# Redesigning a helical minibinder against a TetR-family protein

The target is a TetR C-terminal domain-containing transcriptional regulator from the Terrabacteria group: MNTAAANETPAEQIKYIALGALEDVRRQPEVFRFYLNLFTQPKLDPVVAKYSKMLMDEQARQFEVQTEMFKKLGVKNPRKRSLYFSSTLQGIMLMFSTYPDNFPLEEVKAQIIEEFCCL

The starting binder has 70 residues in three helices: MSEEDEKEVQKALEVLKPAGVKFVLERRMKEGGREESSPEEVAELEEQFDRSPTFEFVAKELRREAAEKQ

Predicted structure:
Amino acid sequence: MNTAAANETPAEQIKYIALGALEDVRRQPEVFRFYLNLFTQPKLDPVVAKYSKMLMDEQARQFEVQTEMFKKLGVKNPRKRSLYFSSTLQGIMLMFSTYPDNFPLEEVKAQIIEEFCCL
Amino acid sequence: MSEEDEKEVQKALEVLKPAGVKFVLERRMKEGGREESSPEEVAELEEQFDRSPTFEFVAKELRREAAEKQ
Repeated sequence: MNTAAANETPAEQIKYIALGALEDVRRQPEVFRFYLNLFTQPKLDPVVAKYSKMLMDEQARQFEVQTEMFKKLGVKNPRKRSLYFSSTLQGIMLMFSTYPDNFPLEEVKAQIIEEFCCL
Repeated sequence: MSEEDEKEVQKALEVLKPAGVKFVLERRMKEGGREESSPEEVAELEEQFDRSPTFEFVAKELRREAAEKQ
């Protein structure tokens, strides 16, 4: 997942998380859809289940780091805000990966940045 | 990392990549109304998975696990 540089402001760190994730899905939307499928399906193959768990564990670690960014930003409920940010970002990635020719990615990217990264 | 540790990592990666390639190909074929893919399409998808940040993360974690067993 995306890693923000330690010397950036919390707002810049959050912005770079969104930019990185959206660039990844823009470049490889079909690969993103495979990984989304991997997270949402029963694990019939033990090797696939291992990879799914490794990815879920990493997402949990990154979520805690991200939540700290929102705490440093000064929001009232950092964990709830961080969850809302992640849910919104994942929704954008899902929509774009499903409708890449018809989803206005640049406009929506600007909107999520304005919503979460500008106080 | 030993030669045997690298073989184990590569073996695990060789399960994930074909699964991902198959998934994408099957969807492309269903959406396009066709029953076969081309070798060029397969090669393109293999390269995409090789360069994906998620694939790189999995490979890194497998190498870390192998090193910790030492």

The site is a mostly helical surface where the target's V31, F34, Y35, Y51, M54 and L55 form a hydrophobic patch, bordered by its charged E30, R33, K50 and E58. Every structure and binding effect here is a computational prediction, not a measurement. Each round makes substitutions in the incumbent, the best binder so far, and is compared with it.

## The outer helices and the turn into helix 3

Round 1 makes V15I+L16A+R27E in helix 1. V15 rests on target V47, L16 lies against target F34 and Y51, and R27 sits near the like charge of target R33. Predicted binding is reduced, and the incumbent stays. The model cannot place the variant reliably. Removing most of the leucine from between two aromatic rings is a plausible cause, though the substitutions cannot be separated.

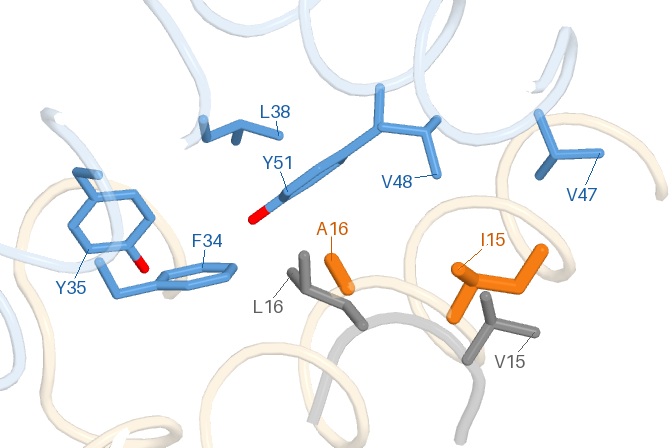
L16A and V15I near target F34, V47 and Y51, with old side chains gray, new ones orange and target residues blue. Only one of the repeated predictions is pictured each time, with dashes for its possible hydrogen bonds; the text goes by what most predictions agree on, which may be fewer bonds.

Round 2 tries L45F+F55L. L45, in helix 2, has no consistent target contact, while F55, in helix 3, only grazes target Y35. The variant underperforms in silico and is dropped. Its placement is uncertain, and the old contacts explain little; these residues may support the binder's own fold.

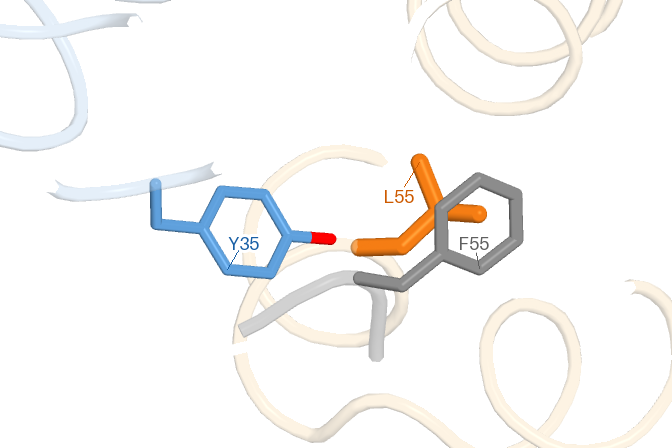
F55L beside target Y35.

Round 3 is T54P alone, at the start of helix 3, where the threonine lies against target Y35 and L55. The modelled interaction gets stronger, and this becomes the incumbent. The proline keeps both partners, while binder S52 now packs against target Y35 and binder F57 against target M54. Proline suits the first turn of a helix and may stiffen this corner while offering a nonpolar ring to the patch.

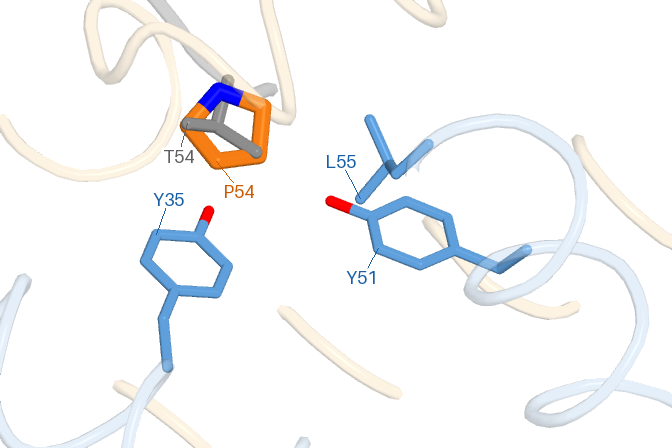
T54P with target Y35, Y51 and L55.

## Position 23 and the aromatic patch

Round 4 combines A12E+F23W+K69R. In helix 1, A12 touches target V47 and Y51, and F23 covers target R33, F34 and N37; K69 has no regular partner. Predicted binding is essentially unchanged, so the incumbent stands. E12 forms a salt bridge to target K50 and hydrogen bonds to target Y51, W23 keeps the phenylalanine's neighbors, and R69 stays unengaged. Binder F57 loses target L55, so gains and losses may cancel.

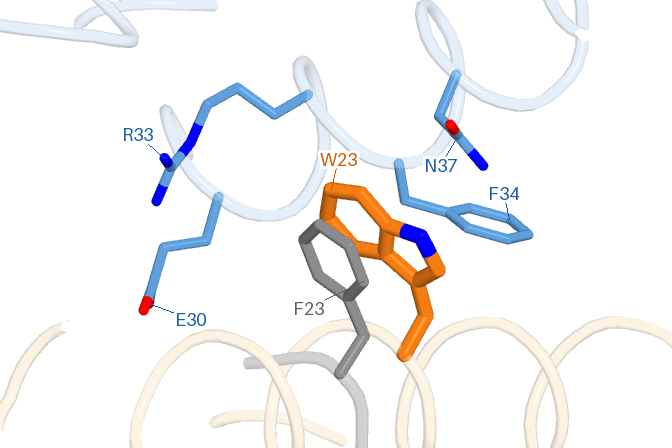
F23W among target E30, R33, F34 and N37.

Round 5 tests S2T+K7R+F23W. S2 and K7, near the N-terminus, do not engage the target, and F23 again lies over target R33, F34 and N37. The result is inferior by the score and is discarded. T2 and R7 find no partners, and the larger ring reaches nothing new. Binder L16 gains target F34, but binder F57 loses target M54. Tryptophan is a suspect, though it is not isolated here.

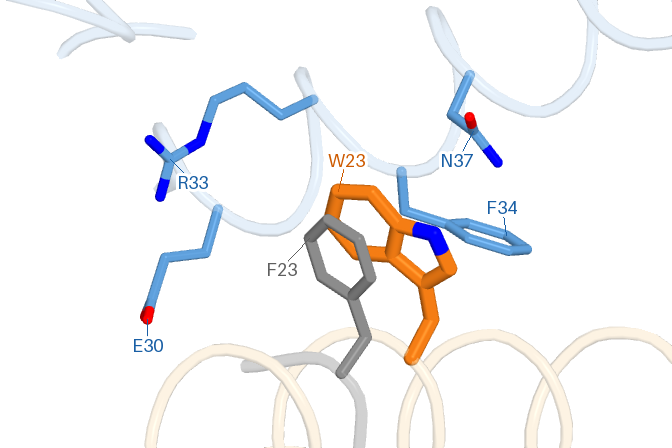
F23W over target R33, F34 and N37.

Round 6 brings L13K+F23R+V58L. L13 touches target Y51, F23 has the same neighbors as before, and V58 in helix 3 nestles against target Y51, M54 and L55. By the model, this variant is far less likely to bind, and it is rejected. No dependable complex emerges. Two hydrophobic contacts become positive charges, one beside target R33, and leucine may crowd the valine's space. Any of these could contribute.

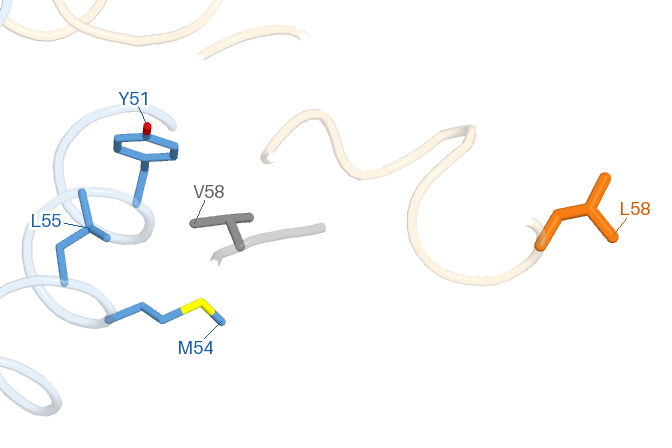
V58L with target Y51, M54 and L55, the variant overlaid on the earlier design's pose.

Round 7 makes G20A+F49Q+V58A. G20 brushes target F34, F49 in helix 2 sits against target V31, F34 and Y35, and V58 meets target Y51, M54 and L55. Predicted binding is sharply reduced, leaving the incumbent in place. The model settles on no trustworthy arrangement. A polar amide replacing the ring and a shortened residue 58 probably strip packing from both sides of the patch.

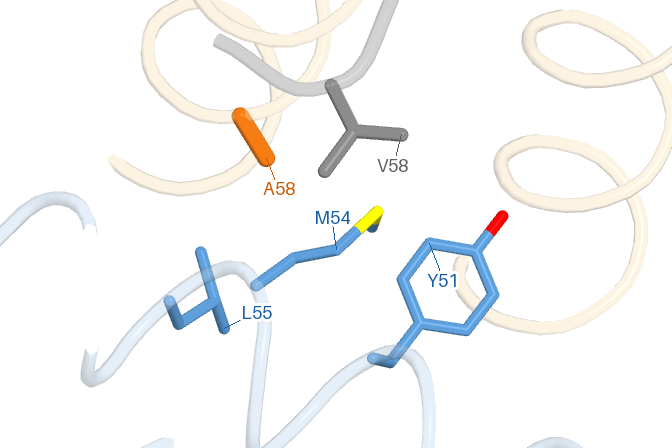
V58A facing target Y51, M54 and L55.

Round 8 tries E8Q+L16E+F49L. E8 lightly touches target V47 and K50, L16 currently contacts target L38 and Y51, and F49 lies on target V31, F34 and Y35. The variant underperforms badly in silico and is not kept. Its position is again unresolved. Burying a carboxylate at 16 would be costly, and leucine at 49 offers less surface than phenylalanine.

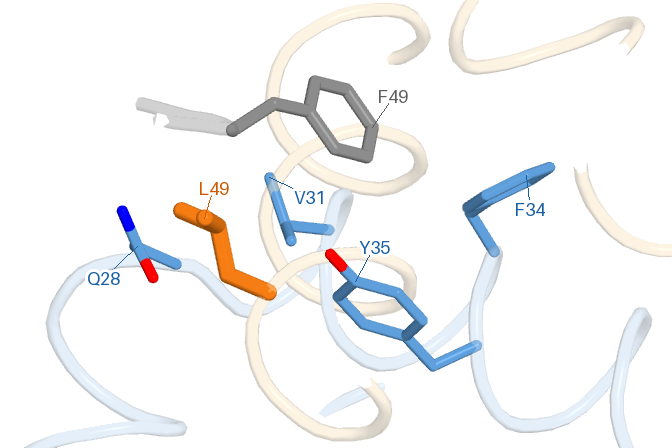
F49L near target V31, F34 and Y35, with the variant superimposed on the earlier design's pose.

## Helix 1 along target K50 and R33

Round 9 pairs S2T+A12E. S2 is clear of the target, and A12 touches target V47 and Y51. Predicted binding is improved, and both substitutions carry forward. T2 remains unengaged, while E12 pairs with target K50 and hydrogen bonds to target Y51, including a backbone bond. Binder L16 gains target F34 and binder E31 forms a salt bridge with target R33, although binder F57 loses target M54 and L55. Glutamate is the likelier contributor, since it complements the lysine at the rim.

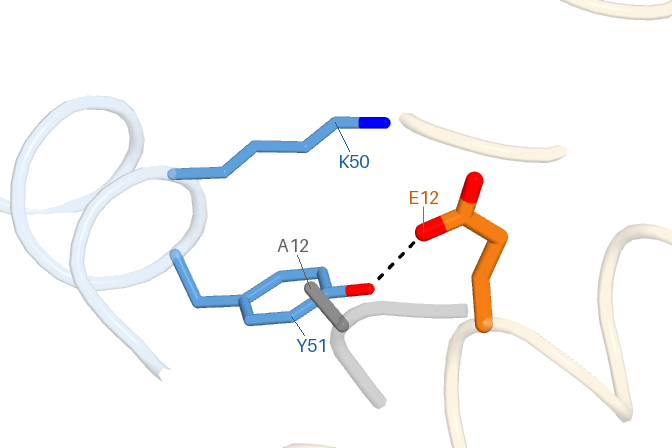
A12E with target K50 and Y51, the old binder overlaid on the new pose.

Round 10 tests F23W by itself, replacing the ring that covers target R33, F34 and N37. The modelled interaction gets weaker, so phenylalanine stays. Tryptophan touches the same residues, while binder P53 and P54 lose contact with target F32. Its bulk may nudge the binder without adding a partner. This cost could also have masked a benefit from A12E in round 4.

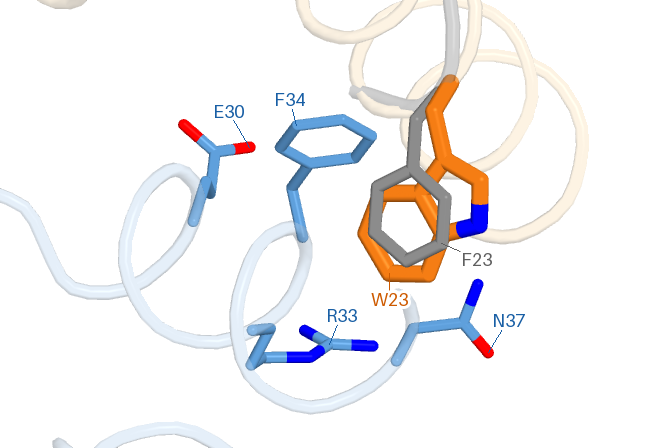
F23W against target R33, F34 and N37.

Round 11 is P18A+F23W+E46R. Neither P18 in helix 1 nor E46 in helix 2 holds a target contact, and F23 sits over target R33, F34 and N37. This combination is superior by the score and becomes the incumbent. A18 and R46 make no contacts, and W23 keeps the usual partners. Binder P53 trades target F32 for D24. Since F23W alone was unfavorable, the gain probably depends on its companions. Replacing a mid-helix proline could regularize helix 1, but the contacts do not settle the cause.

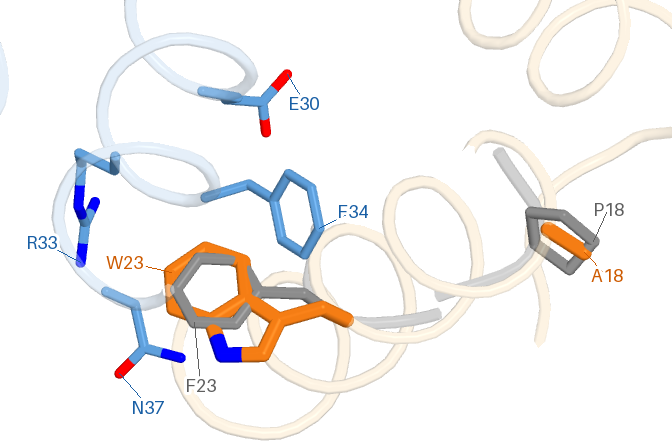
F23W and P18A, shown with target E30, R33, F34 and N37.

## Around target F34, Y35 and R33

Round 12 makes A19T+F49V. A19 in helix 1 just reaches target F34, D45 and V48, whereas F49 packs against target V31, F34 and Y35. The variant is less likely to bind, by the model, and is set aside. T19 presses more closely on target F34 and V48, but V49 only skims target V31 and Y35. Valine seems too short to replace the ring.

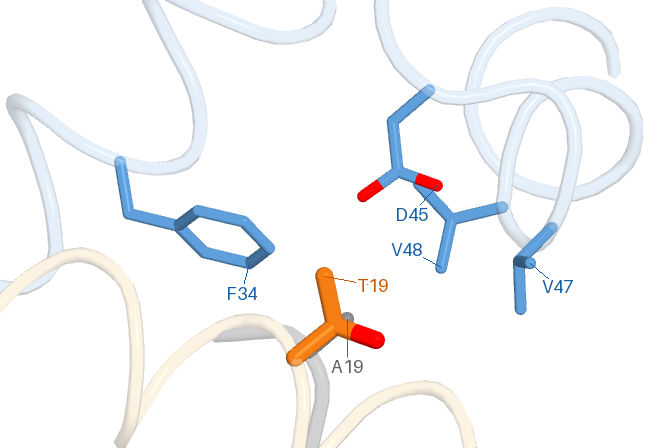
A19T near target F34, D45, V47 and V48.

Round 13 changes only the leucine lying against target F34 and Y51, with L16Y. Predicted binding is reduced, and leucine is retained. The tyrosine keeps both partners and also reaches target Y35, so touching more residues is no guarantee of a better prediction. Its rigid ring or polar hydroxyl may fit this hydrophobic space poorly.

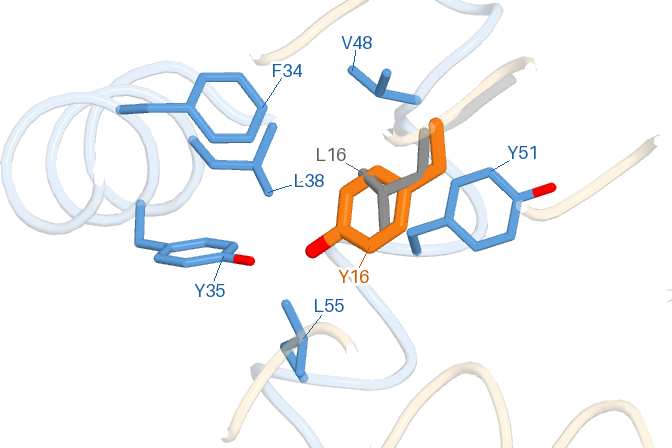
L16Y among target F34, Y35 and Y51.

Round 14 combines E12Y+G20V+S52Y. E12 bonds to target K50 and Y51, G20 brushes target F34, and S52, in the loop before helix 3, hydrogen bonds to target Y35. The result is far inferior by the score and is dropped. No reliable binding geometry is found. The salt bridge becomes impossible and two small residues grow considerably, so lost charge pairing and crowding are both plausible.

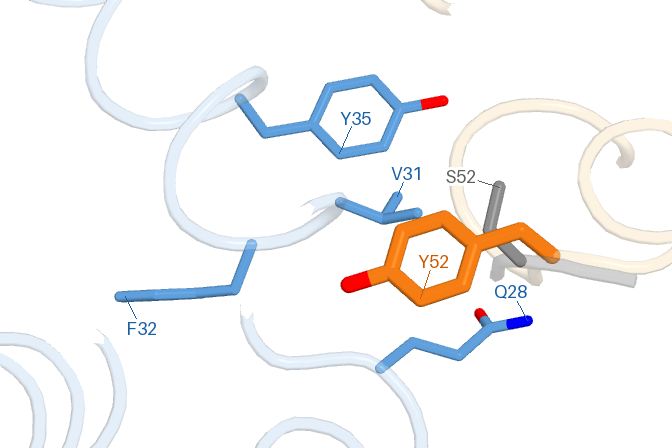
S52Y beside target Q28, V31, F32 and Y35.

Round 15 tries K11R+R27Q+G32E, all in helix 1. K11 and G32 have no lasting target contact, and R27 lies close to the positive target R33. The variant outperforms the incumbent in silico and replaces it. Q27 only grazes target R33, while R11 and E32 stay off the interface. Relief of charge repulsion is a reasonable explanation, and replacing glycine may also steady the helix. Neither effect is tested alone.

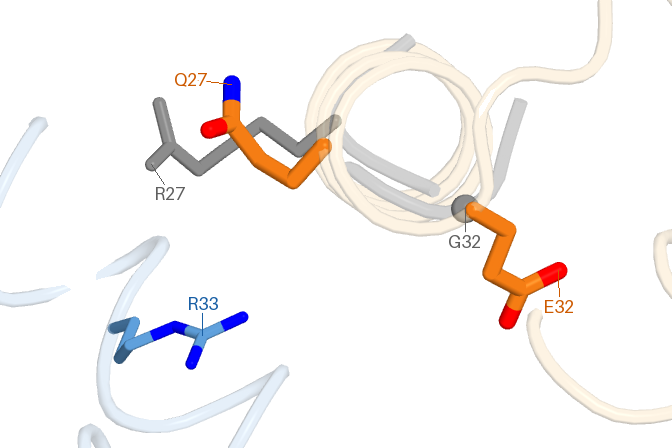
R27Q and G32E with target R33.

## The target's Y51 face and E30 rim

Round 16 makes E12I+L62Y. E12 holds target K50 and Y51 through polar bonds and packing, and L62 in helix 3 lies on target Y51 and M54. The modelled interaction gets much weaker, so neither substitution is kept. I12 still touches both target residues but loses the polar bonds. Y62 has no stable contact, and binder E61 loses target M54. Both helices appear to give up part of their hold around target Y51.

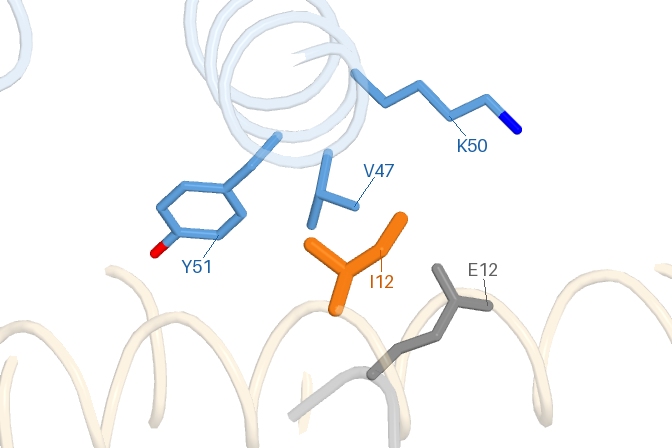
E12I with target V47, K50 and Y51.

Round 17 tests F49L+L62Y. F49 covers target V31, F34 and Y35, and L62 meets target Y51 and M54. Predicted binding is greatly reduced, and the incumbent stays. L49 no longer reaches target Y35, while Y62 leaves the leucine's partners for target K50. Contacts gained elsewhere, including binder F57 on target L55, apparently cannot compensate for the lost packing.

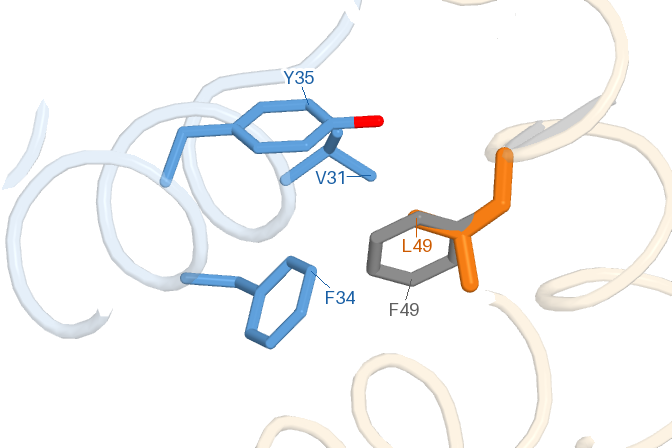
F49L facing target V31, F34 and Y35.

Round 18 brings L16V+W23V+R28Y. L16 contacts target F34 and Y51, W23 covers target R33, F34 and N37, and R28 in helix 1 forms a salt bridge with target E30. The model rates this variant much less likely to bind, and it is rejected. V16 keeps its partners and adds target V48, but V23 only skims target F34 and N37. Y28 offers target E30 a hydrogen bond in place of the charge pair, and binder E31 loses its bridge to target R33. Reduced coverage and weaker electrostatics probably add up.

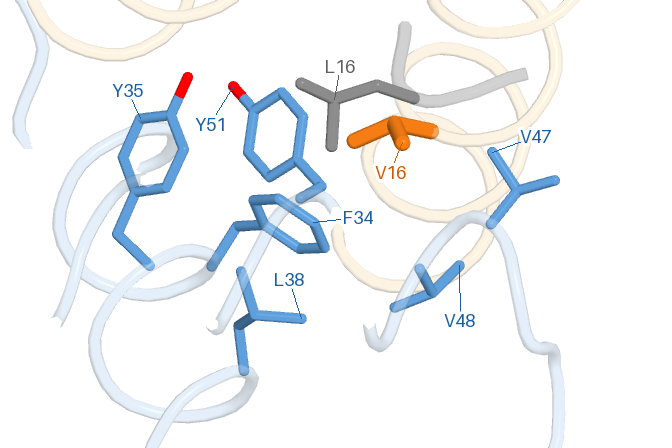
L16V near target F34, V48 and Y51.

Round 19 pairs G20V+R28A. G20 lightly touches target F34, and R28 packs against and pairs with target E30. The variant underperforms heavily in silico and is discarded. The binder shifts: V20 lands on target V48 and Y51, A28 contacts nothing consistently, and binder E12 loses its hold on target Y51. Valine may wedge the helix out of position, or the missing salt bridge may let it slide.

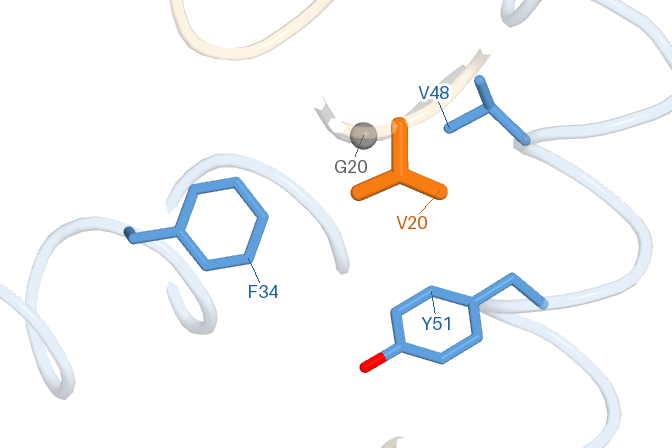
G20V with target F34, V48 and Y51, the old binder superimposed on the new pose.

## The interface as a whole

The best design is the incumbent from round 15: MTEEDEKEVQRELEVLKAAGVKWVLEQRMKEEGREESSPEEVAELREQFDRSPPFEFVAKELRREAAEKQ

It carries S2T+K11R+A12E+P18A+F23W+R27Q+G32E+E46R+T54P. Its predicted binding is greatly improved over the start, and its interface is modelled with confidence.

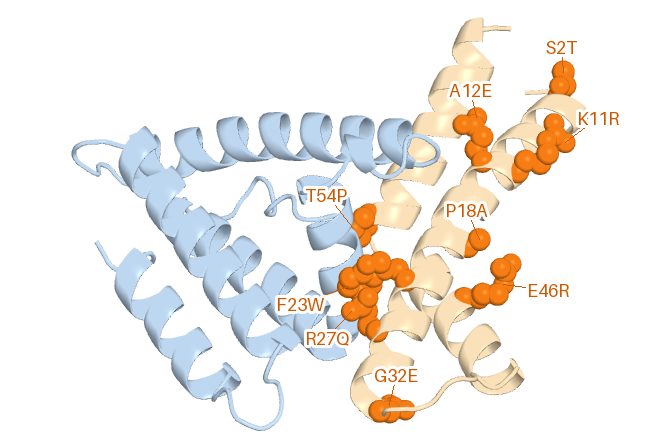
The whole final complex, with the target pale blue, the binder pale orange and side chains that differ from the start as orange spheres.

The predictions favor a closely fitted hydrophobic center. On the binder, that means phenylalanine at 49 against target V31, F34 and Y35, with aliphatic L16, V58 and L62 around target Y51. Proline suits 54, over target Y35 and L55, beside a small hydrogen-bonding S52. Position 23 appears to need an aromatic ring over target R33, F34 and N37, though tryptophan shows no advantage over phenylalanine on its own.

At the rim, the model favors complementary charges: binder E12 with target K50, binder R28 with target E30, and binder E31 with target R33, plus a neutral residue at 27. It disfavors tyrosine at 16. On evidence from combined substitutions only, also avoid charges in the hydrophobic center, smaller side chains at 23 or 49, tyrosine at 62 and added bulk at 20.